User: What is the target, and where is the site?

Advisor: It is SecB, a protein-export chaperone from Pasteurellaceae. The site spans a helix, a strand near the N-terminus and neighbouring loops. All structures and outcomes here are computed, not measured, with each mutation's effect inferred from a predicted complex.

User: The target sequence is: MKLFLEATNVIDLQISNEEIDNIFEYEPNIIDNRTFSIHFIFAHSHKDGISIKVKYQAIFKTEDDIDNSLLDNPFLHVNAPAIAYPFLRAYIANILLMSGYDPLMLPSINFDAEWKKRNHIQSK

The starting minibinder, our first working design, is: GSDDDSDSDRERVRRILRKVRESLLKLGPDSPYRPPFRALEKMAEAVESSSPSRAAALLEAFQDSVDSLVRMMRQNGVPEKELDALR

Predicted structure:
Amino acid sequence: MKLFLEATNVIDLQISNEEIDNIFEYEPNIIDNRTFSIHFIFAHSHKDGISIKVKYQAIFKTEDDIDNSLLDNPFLHVNAPAIAYPFLRAYIANILLMSGYDPLMLPSINFDAEWKKRNHIQSK
Amino acid sequence: GSDDDSDSDRERVRRILRKVRESLLKLGPDSPYRPPFRALEKMAEAVESSSPSRAAALLEAFQDSVDSLVRMMRQNGVPEKELDALR
């Protein structure tokens, strides 16, 4: 199956002086028979007493027709998030710099390992 | 790159921007691969013009973004000869 990253959008951004729990979540969503999205939620307490929270969306187009059966496919849970994640990293570093803060070094993520953990936990 | 060398980091951003622009030229105006390269171009231009003193995280993220796009193109069956031309 061919995947085409069509767009990346920030849906919500908050920078505040409140402490928050660290969050990293992502969820695929089928939009139509040729389009799906990966929705990221990222939250982190940055040094210097500020916190950042981002809701970020990556829109993918497909060459072939898709339906909800694709939600079990590694392309949605591994390949697509792996393509989009560096864009989220770049955005977060960029917006922190432009906001007058040191950039945050987001960790590397092994999405294959993350998917295997989720599957193992859910299949129990 | 060193986390503390901001002038060298700016030069590296310029090199990445040049490579992204060369890739856009080789892809052509109708390629379905243009949108994410255009997004990278816009982000790199913003960094270059804002002159931030430290951009090491941005350099790593830009390089990872280019690598992920090349990986997407390879998974779609783009031949290695064409991928080499984008690098």

For the first trial, classify the effect of changing binder alanine 61 to glycine and serine 68 to alanine: enhancing, neutral or detrimental?

Advisor: Neutral, as predicted, so the working design stays. Gly61 gives up packing on target Arg89 and Ala90. Ala68 still touches target Ile83 but cannot hydrogen-bond to its backbone, a bond that seems dispensable here.

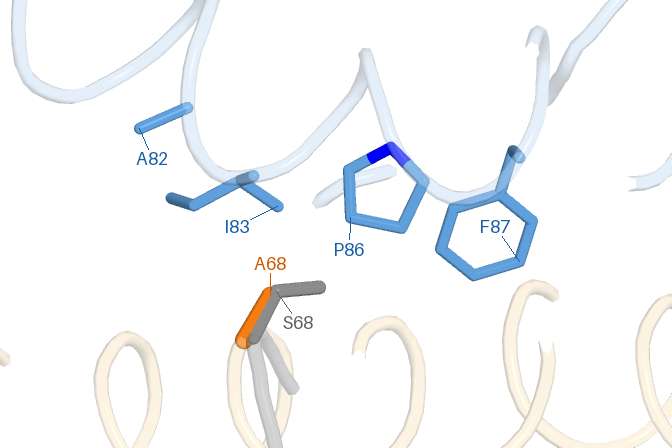
Serine 68 to alanine near target Ile83 and Pro86, with the old side chain gray, the new one orange and target residues blue. Throughout, dashed lines are the polar contacts of just the one model drawn; only those that persist from model to model count as bonds in the text.

User: With proline 35 to arginine and proline 36 to glutamate, is the binder better, worse or the same?

Advisor: Worse, by prediction, with no reliable docking. Pro35 only grazes the target strand, but Pro36 rests on target Leu5 and Phe87. A charge may suit that greasy patch poorly, though either mutation could be responsible.

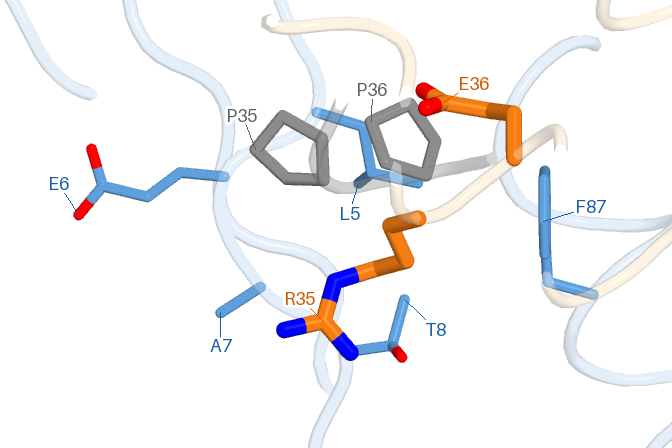
Proline 35 to arginine and proline 36 to glutamate beside target Leu5, Glu6 and Phe87.

User: Will aspartate 64 to histidine let the binder engage more strongly?

Advisor: No, about as strongly in the model, so it is not kept. His64 hydrogen-bonds to target Arg89, replacing a salt bridge, and binder Glu60 loses its own bridge to that arginine. Charge pairing there appears to add little.

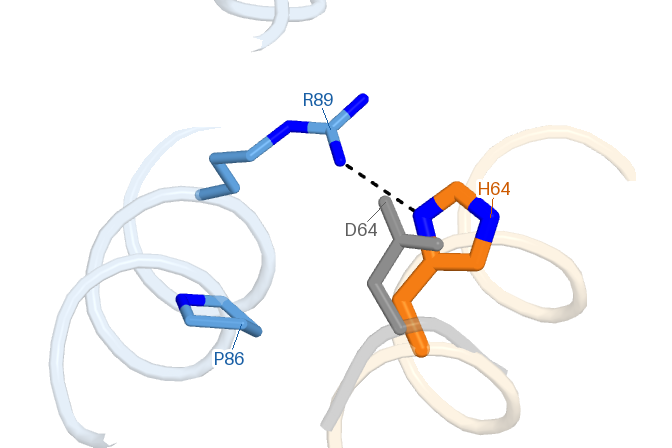
Aspartate 64 to histidine beside target Pro86 and Arg89.

User: Would a variant with tyrosine 33 to aspartate and leucine 58 to glutamate outcompete the working design?

Advisor: No, it is predicted to lose, and its placement becomes uncertain. In the working design, Tyr33 covers target Phe4, while Leu58 meets target Ala90, Ala93 and Asn94. Carboxylates are costly to shield from water and probably substitute badly for this packing.

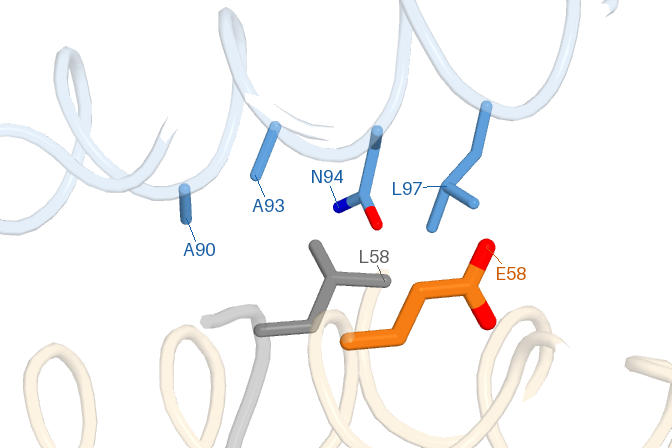
Leucine 58 to glutamate near target Ala90, Ala93, Asn94 and Leu97.

User: Say we engineer in serine 65 to glutamine and glutamine 75 to isoleucine. Gain, loss or no real change?

Advisor: A predicted gain, and this becomes the working design. Gln65 drops serine's hydrogen bond to the backbone of target Pro86 but reaches Ala90 as well as Phe87. Ile75 exchanges a hydrogen bond to target Asn79 for packing on target Phe75. Both trade polar bonds for surface contact, though their contributions cannot be separated.

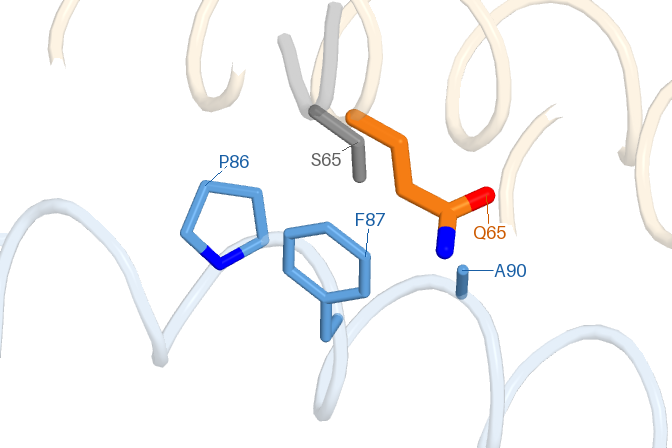
Serine 65 to glutamine beside target Pro86, Phe87 and Ala90.

User: How would you classify proline 35 to histidine with arginine 54 to tyrosine?

Advisor: Enhancing, the model says, and both are carried forward. Where proline touches only target Glu6, His35 lies along Leu5 through Thr8, hydrogen-bonding to Thr8's side chain and backbone. Tyr54 keeps arginine's contact with target Leu97, adds Pro103 and hydrogen-bonds to Asp102. Rings with polar groups plausibly suit these mixed surfaces.

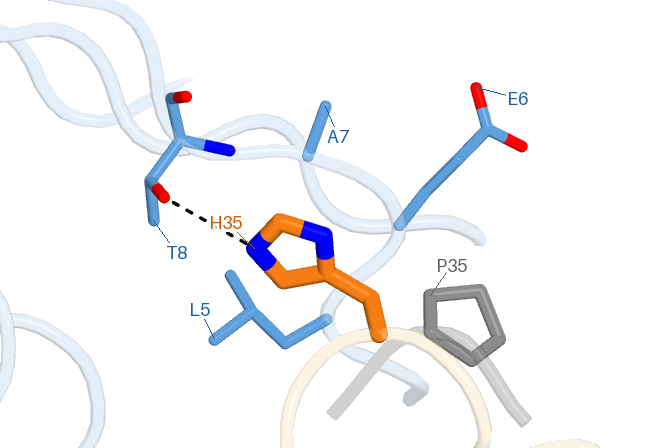
Proline 35 to histidine along target Leu5, Glu6, Ala7 and Thr8.

User: Is asparagine 76 to aspartate better, worse or the same?

Advisor: Far worse in the prediction, which finds no dependable binding mode. Asn76 sits against target Lys2 and Phe4 and hydrogen-bonds to the backbone of Leu3. Aspartate is similar in shape but charged, and lacks the amide NH2, so the likely need is a neutral hydrogen-bond donor.

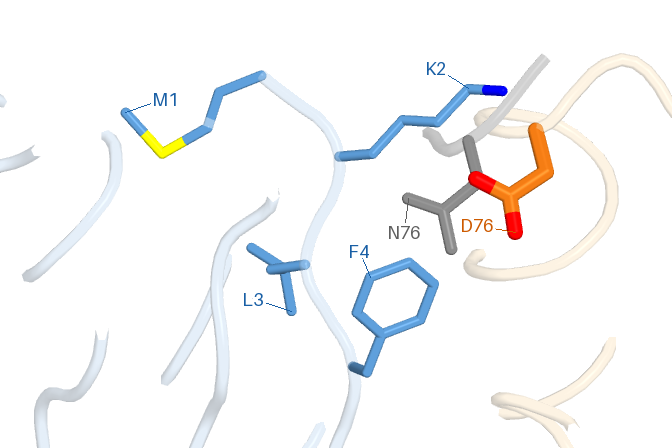
Asparagine 76 to aspartate beside target Lys2, Leu3 and Phe4.

User: Will proline 32 to valine with isoleucine 75 to alanine strengthen engagement?

Advisor: No, predicted binding is much weaker. Val32 keeps proline's contact with target Phe4, but Ala75 loses target Phe75 and finds no stable partner. Binder Arg71 also leaves target Ala82 and Ile83. Shortening residue 75 looks the likelier cause.

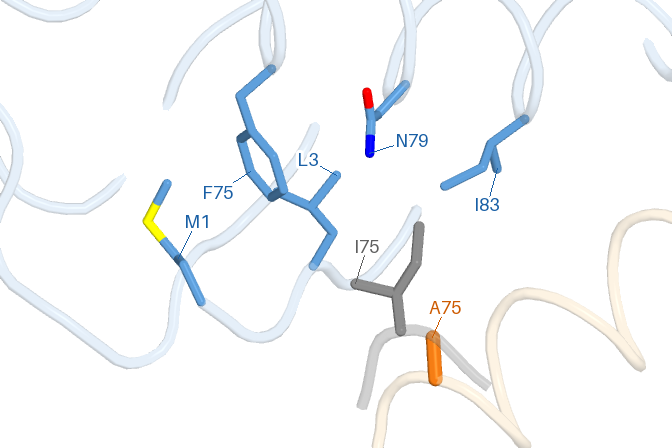
Isoleucine 75 to alanine near target Leu3, Phe75 and Ile83.

User: Would tyrosine 54 to methionine with leucine 58 to phenylalanine outcompete the working design?

Advisor: No, it is expected to lose. Met54 retains target Leu97 but gives up Pro103 and the hydrogen bond to Asp102. Phe58 touches target Asn94 as well as Leu97, which apparently does not compensate, and its bulk may itself be a problem.

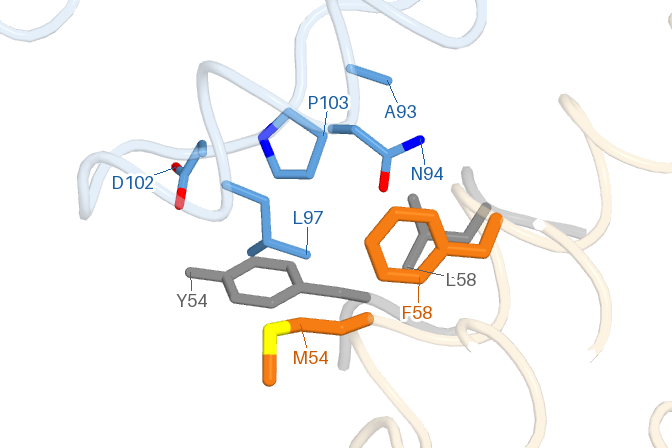
Tyrosine 54 to methionine and leucine 58 to phenylalanine near target Asn94, Leu97, Asp102 and Pro103.

User: Suppose we introduce proline 32 to valine and alanine 57 to methionine. Gain, loss or no real change?

Advisor: No real change is predicted, so neither is kept. Met57 extends alanine's contact with target Met105 to Pro103 and Leu104, without evident benefit. Val32 again rests on target Phe4, and its apparent harmlessness here strengthens the suspicion that Ala75 causes the earlier drop.

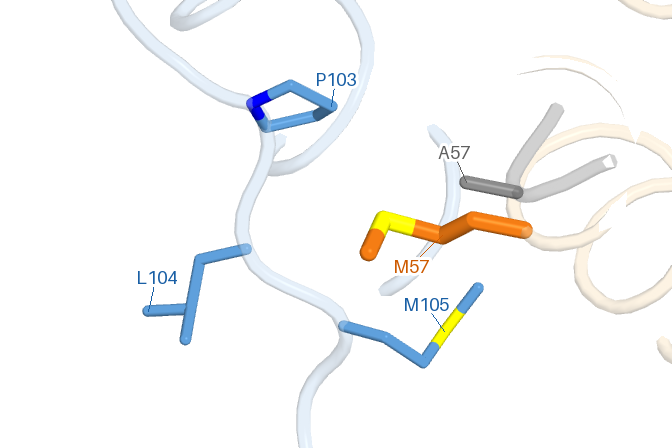
Alanine 57 to methionine beside target Pro103, Leu104 and Met105.

User: Classify glutamate 60 to tyrosine with serine 68 to threonine.

Advisor: Strongly detrimental, according to the model, which cannot place the binder with confidence. Glu60 normally pairs with target Arg89 and touches Met105, while Ser68 nestles by target Ile83 and Pro86. Threonine's extra methyl might crowd that spot, but the bulky tyrosine could equally be responsible.

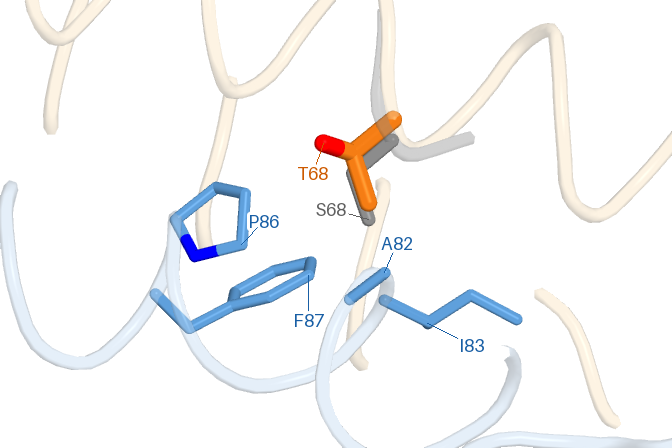
Serine 68 to threonine near target Ala82, Ile83, Pro86 and Phe87.

User: Take proline 36 to glycine, glutamate 60 to lysine, methionine 72 to isoleucine and asparagine 76 to glutamine. Better, worse or the same?

Advisor: Far worse, as computed, with no trustworthy complex. Glycine removes the ring that meets target Phe87, and lysine puts a positive charge near target Arg89. Isoleucine may not match methionine's reach across target Leu3, Phe4, Leu5 and Ile83, and glutamine may overshoot the Leu3 backbone. No single mutation can be blamed.

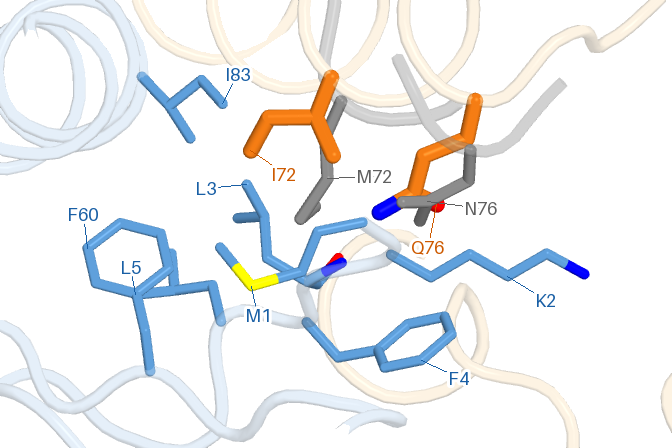
Methionine 72 to isoleucine and asparagine 76 to glutamine, laid onto the working design's pose near target Lys2, Leu3, Phe4, Leu5 and Ile83.

User: Will alanine 61 to tyrosine with methionine 72 to valine make the binder engage more strongly?

Advisor: No, less strongly, by prediction. Tyr61 trades target Ala90 for Arg89 and Ala93 and hydrogen-bonds to the backbones of Leu104 and Leu106, while binder Glu60 loses its contacts. Val72 holds only target Ile83, abandoning Leu3, Phe4 and Leu5. That lost hydrophobic packing may outweigh the new bonds.

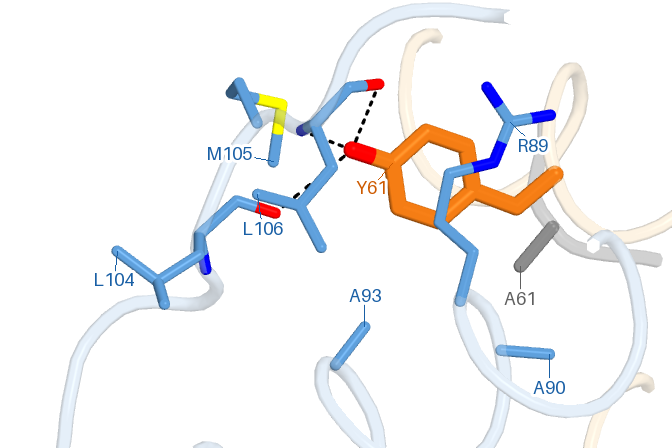
Alanine 61 to tyrosine among target Arg89, Ala93, Leu104 and Leu106.

User: Would alanine 61 to isoleucine alone outcompete the working design?

Advisor: Yes, the prediction suggests it would, and it becomes the working design. Ile61 keeps target Ala90 and also reaches Met105. A medium-sized nonpolar side chain seems to fill the space between the target's helix and loop.

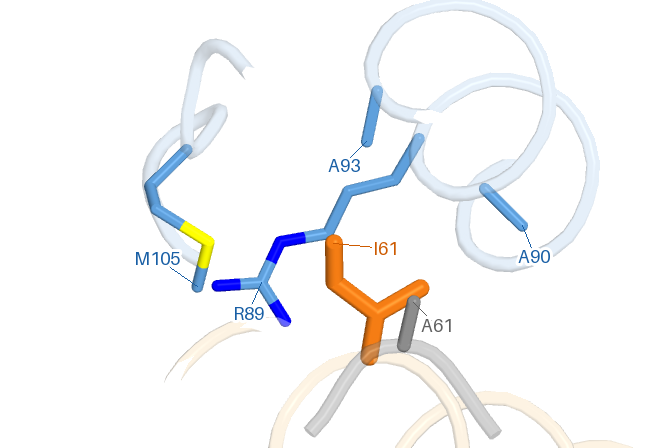
Alanine 61 to isoleucine near target Ala90 and Met105.

User: Say we make isoleucine 61 to serine and asparagine 76 to aspartate. Gain, loss or no real change?

Advisor: A large predicted loss, leaving the docking unresolved. Serine is probably too small and polar to span target Ala90 and Met105, and aspartate cannot donate a hydrogen bond to the target's Leu3 backbone. Asp76 alone already gives a large drop, so serine's share is unknown.

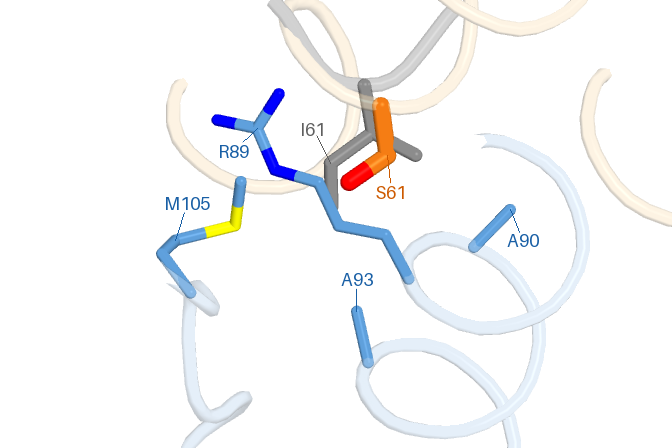
Isoleucine 61 to serine near target Ala90 and Met105.

User: Classify serine 6 to alanine, proline 32 to alanine, alanine 57 to methionine and aspartate 64 to glycine together.

Advisor: Enhancing, as modelled, and all four join the working design. Residue 6 has no steady contact either way, and Ala32 still meets target Phe4. Met57 adds target Pro103 to Met105, while Gly64 surrenders the salt bridge with target Arg89 and only brushes Pro86. Since Met57 brings no gain alongside Val32, the contacts leave this improvement largely unexplained.

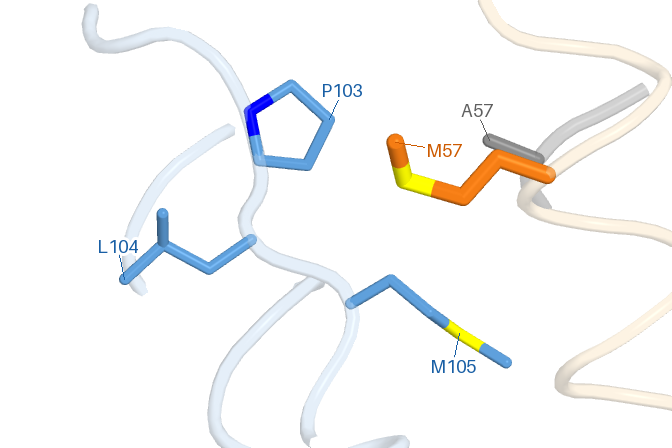
Alanine 57 to methionine next to target Pro103, Leu104 and Met105.

User: Is proline 36 to phenylalanine with serine 68 to isoleucine better, worse or the same?

Advisor: Far worse by prediction, with no settled pose. Pro36 lies against target Phe87, and Ser68 fits among target Ile83, Pro86 and Phe87. Either larger replacement could crowd this patch, which would agree with alanine being tolerated at 68 while the threonine-containing variant fares badly.

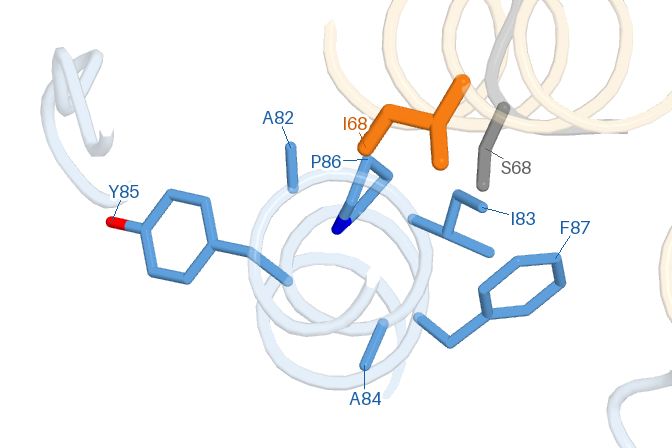
Serine 68 to isoleucine, laid onto the working design's pose near target Ile83, Pro86 and Phe87.

User: Which design is best overall?

Advisor: The one carrying Ala6, Ala32, His35, Tyr54, Met57, Ile61, Gly64, Gln65 and Ile75. It is predicted to bind far better than the start, with a confidently modelled interface.

Its sequence is: GSDDDADSDRERVRRILRKVRESLLKLGPDSAYRHPFRALEKMAEAVESSSPSYAAMLLEIFQGQVDSLVRMMRINGVPEKELDALR

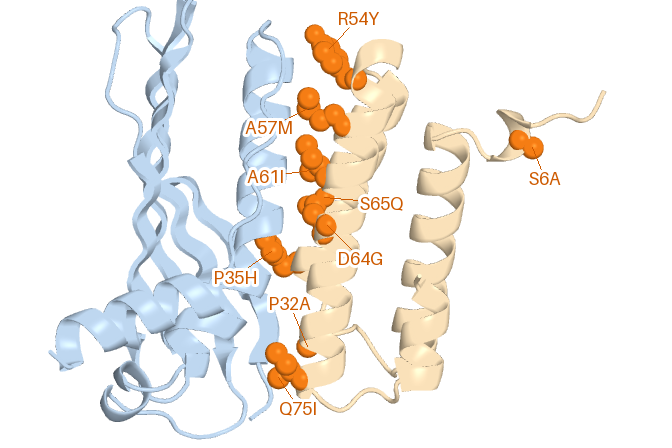
The final complex, with the target pale blue, the binder pale orange and side chains that differ from the start as orange spheres.

User: What does this target want from a binder?

Advisor: The predictions favor a largely hydrophobic interface with well-placed hydrogen bonds at its edges. Along the target's strand, they favor Asn76 bonding to the Leu3 backbone, a long nonpolar Met72, a sizeable hydrophobe such as Ile75, Tyr33 on Phe4 and His35 reaching Thr8. Along its helix and loop, they favor Gln65 over Phe87, Ile61 between Ala90 and Met105, Leu58 on Leu97 and Tyr54 bonding to Asp102. Salt bridges to target Arg89 appear optional.

They disfavor aspartate at binder position 76 most clearly. Less certainly, because these mutations come in combinations, they argue against acids at 33, 36 and 58, bulk at 36 and 68, tyrosine or lysine at 60, and shorter side chains at 72 and 75.